A phenylalanine on a strand of Spherulin-3A, from the slime mould Physarum polycephalum, lies where both chains of an antibody Fv meet this target. Every structure and outcome here is a computed view of the interface, and none comes from an experiment.

Target sequence: MSVCKGVSGNPAKGEVFLYKHVNFQGDSWKVTGNVYDFRSVSGLNDVVSSVKVGPNTKAFIFKDDRFNGNFIRLEESSQVTDLTTRNLNDAISSIIVATFESA

Starting Fv: VH: EVQLVESGGGLVKPGGSLRLSCAASGFDFEFYFMHWVRQTPEKRLEWVATIQPLINKTYFPDSVKGRFTISRDNAKNSLYLQMNSLRAEDTAVYYCARLVEGLRYDGSQDGDVWGQGTTVTVSS VL: DIVMTQTPLSLSVTPGQPASISCKSSQRLLDGFGDENLNWYLQKPGQSPQLLIYYASNRASGVPDRFSGSGSGTDFTLKISRVEAEDVGVYYCMQLVQYPFTFGGGTKVEIK

Backbone model:
């Protein structure tokens, strides 16, 4: 499964941690692959307020399902403490997760 | 330096086919939307195709849908446009491009990159 | 499809004088993040288009501050506070809010 509820520590390569509240608080999910529609994951849709991205990992976070609508690109090892600074809090509906090798 | 270089243009008869190539360098090509944009002899700019990074979802205007195919080879940092059933109105300079789109969390943008263009002429 | 209408079609400007180019869209270009998805390009003679302004009002890197963009909704303007010889070419607006992406018809700027 590409999504598991509950995280600890920081994400490894290929992992993205999603958090319900700002500053990495509240319910959390580990994402290891693409999620076409957050509504297909219990409790995840429209709740995410902060994000951590693993090393050698990129994430594309979309407002609409199936990778549609506006998006934000997150680089490796990013820590997004508060999605409200981009009006994205509680609005994310899909995600692409990709890995790369260092040059 | 960030660079895009198109090739494969030429003269072709109506109904023919042509494949354009675009070589990318200087940026992490596989993580960007890539586009083809053409400029007609009348100097109008027309968007022709987009390919989404990673999942490779593709988009086309109705004028070329079903006739053109966009693809990418991330191992070779290359973008392609396969053009079939060519018509006189497809005559244009074809550019490959990386466009400013989406957002970065820190508010930064990478800017646009355009190639020099390759000329396609469809004529009897 | 969103129709982009540019005026004027051409503009002859005395060096050092201001210039203003209008771009009107048939639909609003505002996205879900609150940004106007309208870009401005300059194509100098013999060159590829180059980005001047993105998201209606943000200057691209390396673009002189004599270029500015403004507007919202369906009405957008590119201004050049003092036209220089290197500014000649064709200016285009482009919307990227929805497929198909569309360009304005262009405005040719030349020096008198």
């Amino acid at each position: 499964m590409s999504v598991c509820k509950g995280v600890s520590g920081n994400p490894a390569k290929g992992e993205v941690f999603l958090y319900k509240h700002v500053n990495f608080q509240g319910d959390s999910w580990k994402v290891t692959g693409n999620v076409y529609d957050f509504r297909s994951v219990s409790g995840l849709n429209d709740v995410v307020s902060s994000v951590k991205v693993g090393p050698n990992t990129k994430a594309f976070i979309f407002k609409d399902d199936r990778f549609n609508g506006n998006f934000i690109r997150l680089e490796e090892s990013s820590q997004v403490t508060d999605l409200t600074t981009r009006n994205l809090n509680d609005a994310i509906s899909s995600i692409i997760v990709a890995t790369f090798e260092s040059a | 330096e960030v660079q895009l270089v198109e090739s494969g243009g030429g003269l072709v008869k109506p109904g023919g086919s042509l494949r354009l190539s675009c070589a990318a360098s200087g940026f992490d090509f596989e993580f960007y939307f890539m586009h083809w944009v053409r400029q007609t002899p009348e100097k109008r700019l027309e968007w022709v195709a987009t390919i989404q990074p990673l999942i490779n979802k593709t988009y086309f205007p109705d004028s070329v849908k079903g006739r053109f195919t966009i693809s990418r080879d991330n191992a070779k940092n290359s973008l392609y446009l396969q053009m079939n059933s060519l018509r006189a109105e497809d005559t244009a300079v074809y550019y490959c491009a990386r466009l400013v789109e989406g957002l970065r969390y820190d508010g930064s943008q990478d800017g646009d990159v355009w190639g020099q263009g390759t000329t396609v002429t469809v004529s009897s | 499809d969103i129709v982009m209408t540019q005026t004027p079609l051409s503009l002859s400007v005395t060096p050092g004088q201001p210039a203003s180019i209008s771009c009107k869209s048939s639909q609003r270009l505002l996205d879900g993040f609150g940004d106007e998805n309208l870009n401005w390009y300059l194509q100098k003679p013999g060159q590829s288009p180059q980005l001047l302004i993105y998201y209606a009002s943000n200057r691209a890197s390396g673009v002189p501050d004599r270029f500015s963009g403004s507007g919202s909704g369906t009405d957008f303007t590119l201004k050049i506070s003092r036209v220089e010889a290197e500014d000649v070419g064709v200016y285009y607006c482009m919307q990227l809010v929805q497929y198909p992406f569309t360009f304005g018809g262009g405005t040719k700027v030349e020096i008198k």

Numbering runs sequentially along each chain, without an antibody scheme. The phenylalanine is target F71, touched by heavy-chain F33 and light-chain F33. CDR-H2 covers a neighbouring hydrophobic patch of target F60, F67 and I96, while CDR-H3 pairs its backbone with target F71 and R73. This design is the first baseline.

The variant with heavy-chain F31Y, L103V, Y105F and D106E, modelled in complex with the target, is seemingly no different as a binder. In CDR-H1, Y31 keeps target K58 and F100 but loses F60, and its hydrogen bonding moves from R73 to the T99 backbone. In CDR-H3, V103 preserves the backbone pairing and joins F105 against target I72, while E106 stays peripheral. Salt bridges form and break elsewhere, so gains and losses may cancel. The baseline stands.

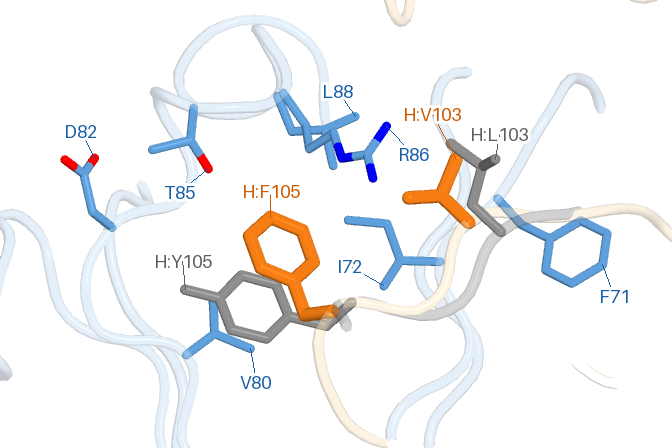
Heavy-chain Y105F and L103V, with old side chains in gray, new ones in orange, and target residues including F71, I72, V80 and R86 in blue. These views use one predicted model apiece and draw its polar contacts as dashes; a bond that most other predictions lack is treated as absent in the text.

Predicted binding by the heavy-chain Q52W variant trails that of the baseline. This CDR-H2 glutamine hydrogen-bonds to the backbone of target F67, whereas tryptophan lies against F62 and F67. Heavy-chain D28 also loses its salt bridges to target K58 and R73. The rigid indole may be awkward to accommodate here, and it is dropped.

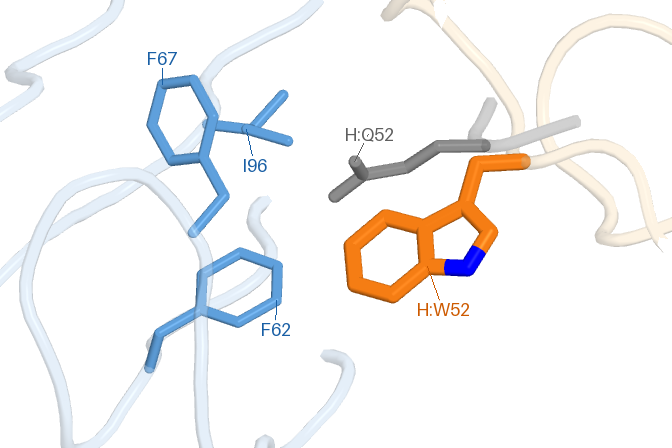
Heavy-chain Q52W beside target F62, F67 and I96.

Predicted affinity for the target after heavy-chain E30R, I55V, E101Y and L103R: improved. In CDR-H3, Y101 rests on target F71, which the glutamate only grazed, and a ring plausibly suits that aromatic surface better than a carboxylate. Heavy-chain V55 keeps the isoleucine's contacts, R30 just reaches the target, and R103 retains the backbone pairing despite the nearby positive charge of target R86. The heavy-chain D28 salt bridges vanish again, so they seem dispensable. No single mutation can be credited, and all four enter the baseline.

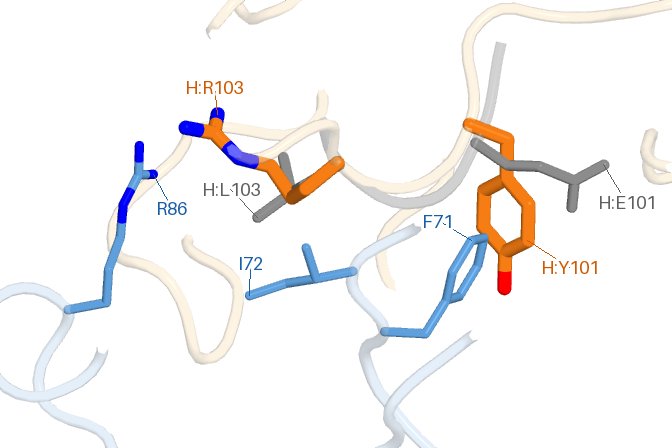
Heavy-chain L103R and E101Y with target F71, I72 and R86.

Modelled with the target, the variant combining heavy-chain Q52N, Y101W and R103K with light-chain V97L appears to be a weaker binder. The shorter heavy-chain N52 loses the hydrogen bond to target F67, while K103 keeps the backbone pairing. Heavy-chain W101 and light-chain L97, in CDR-L3, both bond to the backbone of target G69. However, the Fv shifts and heavy-chain L54 leaves target F60 and I96, which may outweigh the new bonds. None is kept.

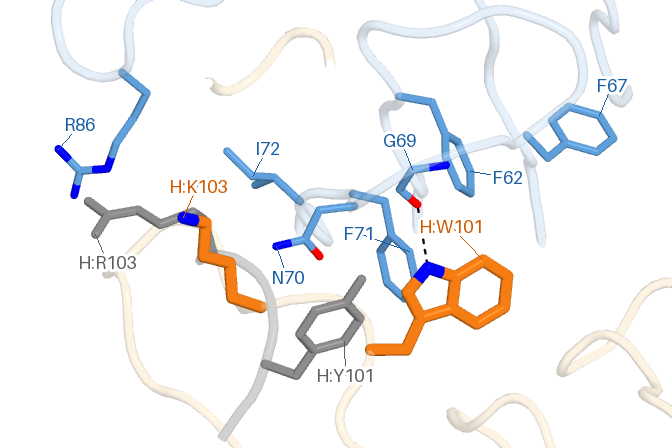
Heavy-chain R103K and Y101W near target G69, F71, I72 and R86.

Computed binding with heavy-chain F31W, G102W, R104Y and Y105H probably falls short of the baseline. W31 exchanges target F60 for A98, Y104 gives up the salt bridge to target E75, and H105 still meets target V80. W102 now lies on target F71 and R73, but heavy-chain Y101 loses its packing and R103 its backbone pairing. A large ring in place of glycine may crowd CDR-H3 away from the strand, though this is not tested alone. The baseline stays.

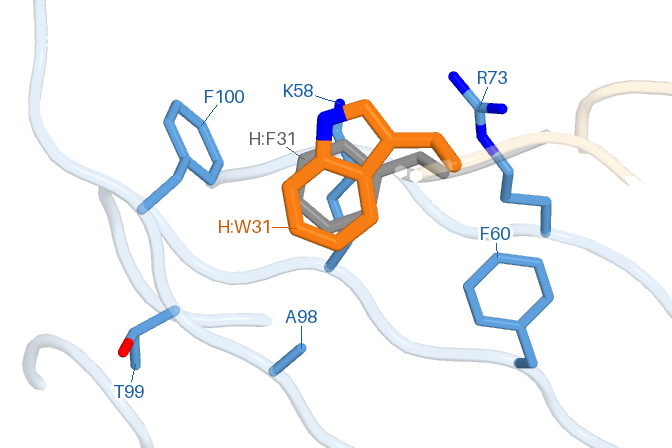
Heavy-chain F31W among target K58, F60, A98 and F100.

Expected affinity after heavy-chain F31Y, F33T and Y105S with light-chain F33R: sharply reduced. The complex cannot be placed reliably, so there are no new contacts to read. In the baseline, both F33 rings touch target F71, and the light-chain one, in CDR-L1, also meets target N70, I72 and L88. Removing several aromatic side chains together plausibly strips away too much hydrophobic contact. The set is discarded.

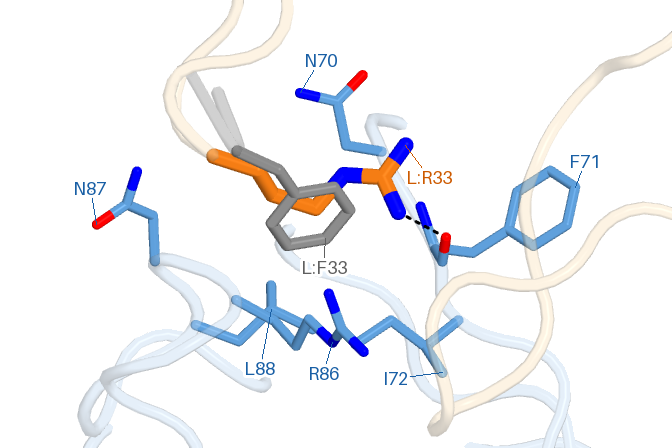
Light-chain F33R with target N70, F71, I72 and L88.

The heavy-chain Q52M variant is seemingly a stronger binder in the modelled complex. Methionine trades the hydrogen bond to target F67 for packing against F62 and F67. Tryptophan reaches the same rings, so the difference probably lies in methionine's slimmer, flexible shape. Elsewhere, heavy-chain R30 engages target T99 and F100, and heavy-chain R103 loses its backbone bond to target F71. M52 joins the baseline.

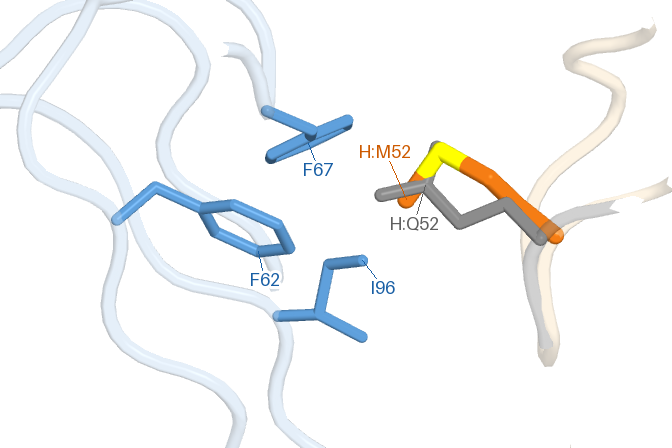
Heavy-chain Q52M beside target F62, F67 and I96.

Predicted binding by the heavy-chain F31W, F33Y, P53W and Y105L variant lags behind the baseline. W31 and W53 touch more of the target's hydrophobic face, and Y33 stays on target F71. But L105 lacks the tyrosine's backbone bonds to target R73 and R86, and heavy-chain M52 loses target F62. Enlarging several neighbours at once may disturb the fit. The baseline is retained.

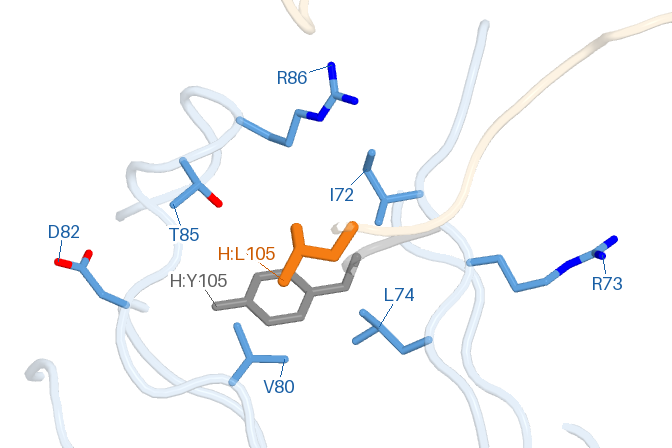
Heavy-chain Y105L with target I72, R73, V80 and R86.

Computed affinity after heavy-chain V55I, R104K, Y105I and D106N: reduced. I55 touches the same residues as valine, I105 keeps the backbone bond to target R73, and N106 gains a hydrogen bond to target S78. K104 loses the salt bridge to target E75 while remaining near the positive R73. That is a possible cost, but it cannot be separated from the other mutations. None carries forward.

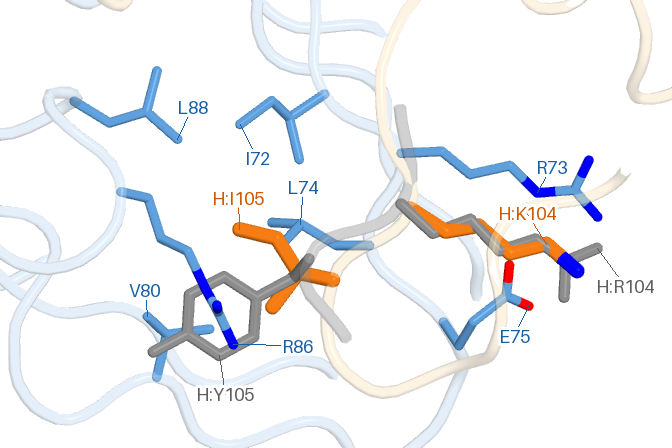
Heavy-chain Y105I and R104K near target R73, L74, E75 and R86.

The heavy-chain Y105V variant, modelled on the target, seems to bind about as well as the baseline. Of the tyrosine's contacts with target R73, L74, V80 and R86, valine keeps only V80. Heavy-chain R103 regains its backbone bond to target F71 and adds a hydrogen bond to N87, perhaps compensating. The ring appears unnecessary, but the baseline remains as it is.

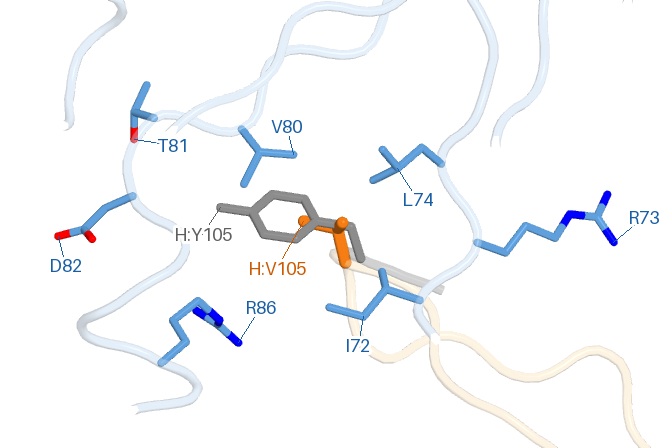
Heavy-chain Y105V with target L74, V80 and R86.

Predicted binding by the heavy-chain R30I variant resembles that of the baseline. The CDR-H1 arginine bonds to the backbone of target T99 and leans on F100, whereas isoleucine makes no lasting contact. These interactions apparently contribute little. R30 stays.

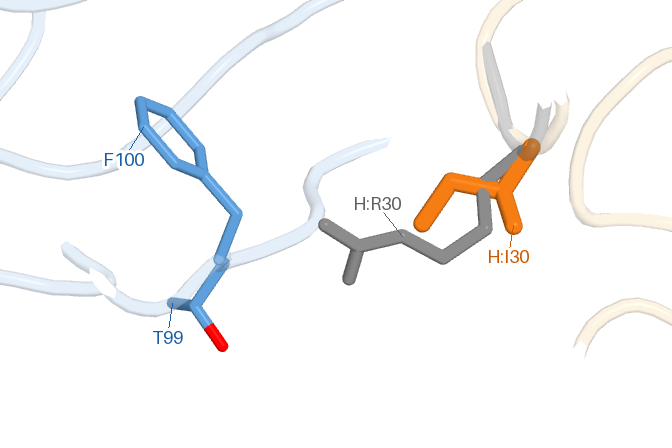
Heavy-chain R30I near target T99 and F100.

Expected affinity after heavy-chain Y105D: slightly improved. Aspartate preserves the backbone bonds to target R73 and R86 and the contact with L74 and V80, and adds a hydrogen bond to S78. That bond may narrowly outweigh repulsion from the nearby target E75 and the lost packing against R86. D105 enters the baseline.

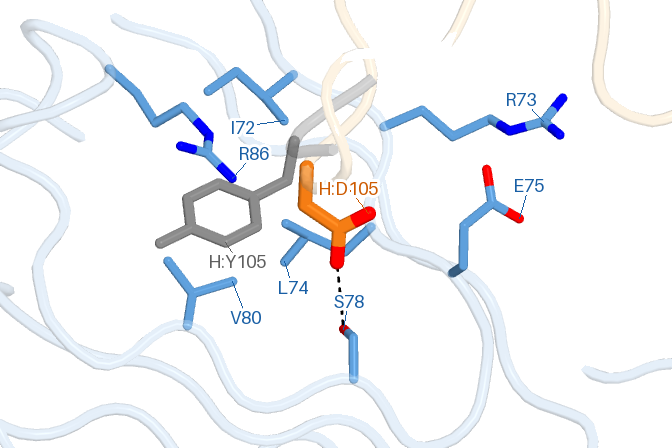
Heavy-chain Y105D among target R73, E75, S78, V80 and R86.

In the modelled complex, the heavy-chain Y59S variant is seemingly no different as a binder. This CDR-H2 tyrosine only brushes target F67 and N68, so there is probably little to lose when serine falls out of reach. Heavy-chain K57 picks up contact with target F67. The baseline keeps its tyrosine.

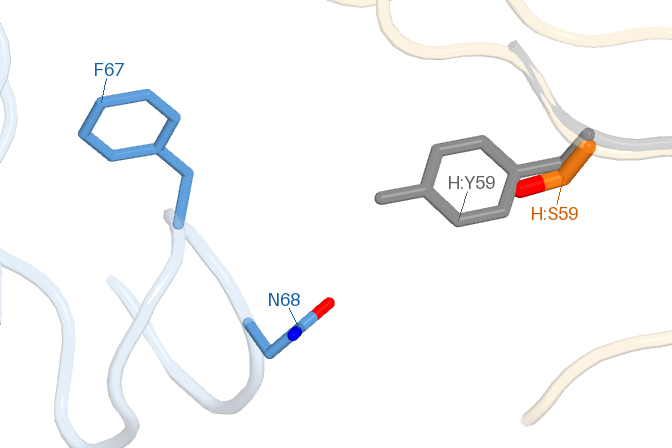
Heavy-chain Y59S near target F67 and N68.

Predicted binding by the heavy-chain F31R variant falls far below that of the baseline. The phenylalanine sits against target K58, R73 and F100, and with arginine no dependable arrangement of the complex emerges. Losing the ring and placing a positive charge beside two others are both plausible causes. The mutation is rejected.

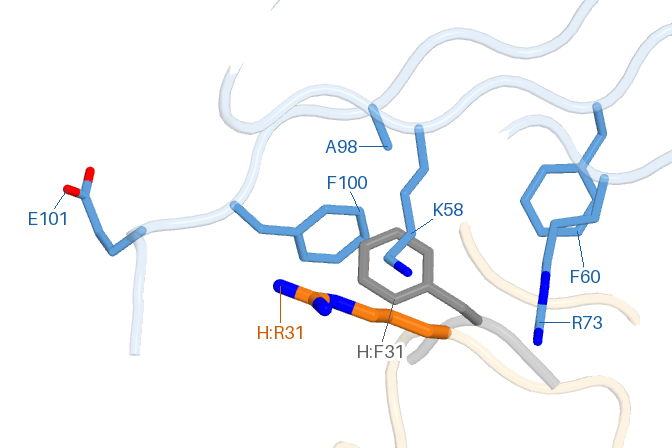
Heavy-chain F31R with target K58, F60, R73 and F100.

Computed affinity after heavy-chain F31Q: greatly reduced. Glutamine touches and hydrogen-bonds to target K58 and R73 but loses F100, and heavy-chain M52 slips off target F62. Since a neutral replacement also fares badly, the missing ring explains both results better than charge alone. The baseline keeps F31.

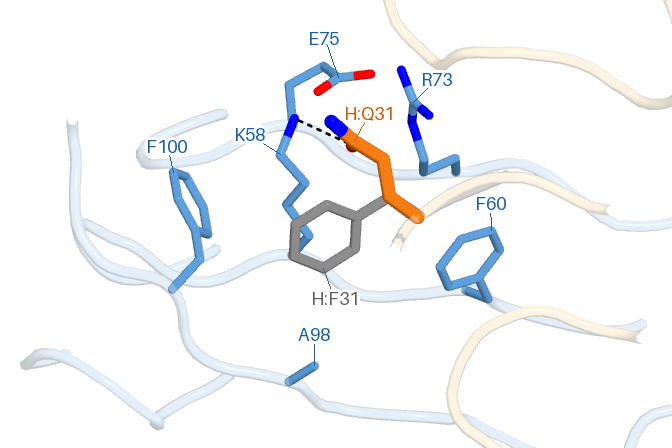
Heavy-chain F31Q with target K58, R73, E75 and F100.

The best design overall carries heavy-chain E30R, Q52M, I55V, E101Y, L103R and Y105D, with the light chain unchanged. Its interface is modelled with confidence, and it is predicted to bind far better than the starting Fv.

Final Fv: VH: EVQLVESGGGLVKPGGSLRLSCAASGFDFRFYFMHWVRQTPEKRLEWVATIMPLVNKTYFPDSVKGRFTISRDNAKNSLYLQMNSLRAEDTAVYYCARLVYGRRDDGSQDGDVWGQGTTVTVSS VL: DIVMTQTPLSLSVTPGQPASISCKSSQRLLDGFGDENLNWYLQKPGQSPQLLIYYASNRASGVPDRFSGSGSGTDFTLKISRVEAEDVGVYYCMQLVQYPFTFGGGTKVEIK

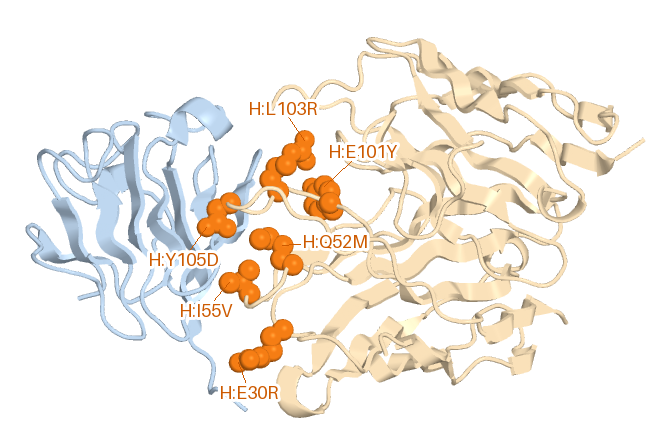
The whole final complex, with the target in pale blue, the binder in pale orange and the side chains that differ from the start as orange spheres.

Against this target, the predictions favor well-fitted hydrophobic contact over added bulk. The clearest preferences are an aromatic ring at heavy-chain 31, against target K58, R73 and F100, and a flexible nonpolar side chain at heavy-chain 52, where methionine meets target F62 and F67. The favored design also surrounds target F71 with heavy-chain F33 and Y101 and light-chain F33, and covers target F60 and I96 with compact nonpolar residues at heavy-chain 53 to 55, though none of these is tested alone.

Along the target strand, the predictions favor CDR-H3 backbone pairing with R73, with heavy-chain G102 left small and R104 reaching target E75, although the evidence comes from combined mutations. Heavy-chain 105 accepts a smaller residue, with a slight preference for aspartate, and heavy-chain 30 and 59 each tolerate losing their contacts. The changes to avoid are arginine or glutamine at heavy-chain 31, tryptophan at heavy-chain 52, and removing or enlarging several central side chains at once.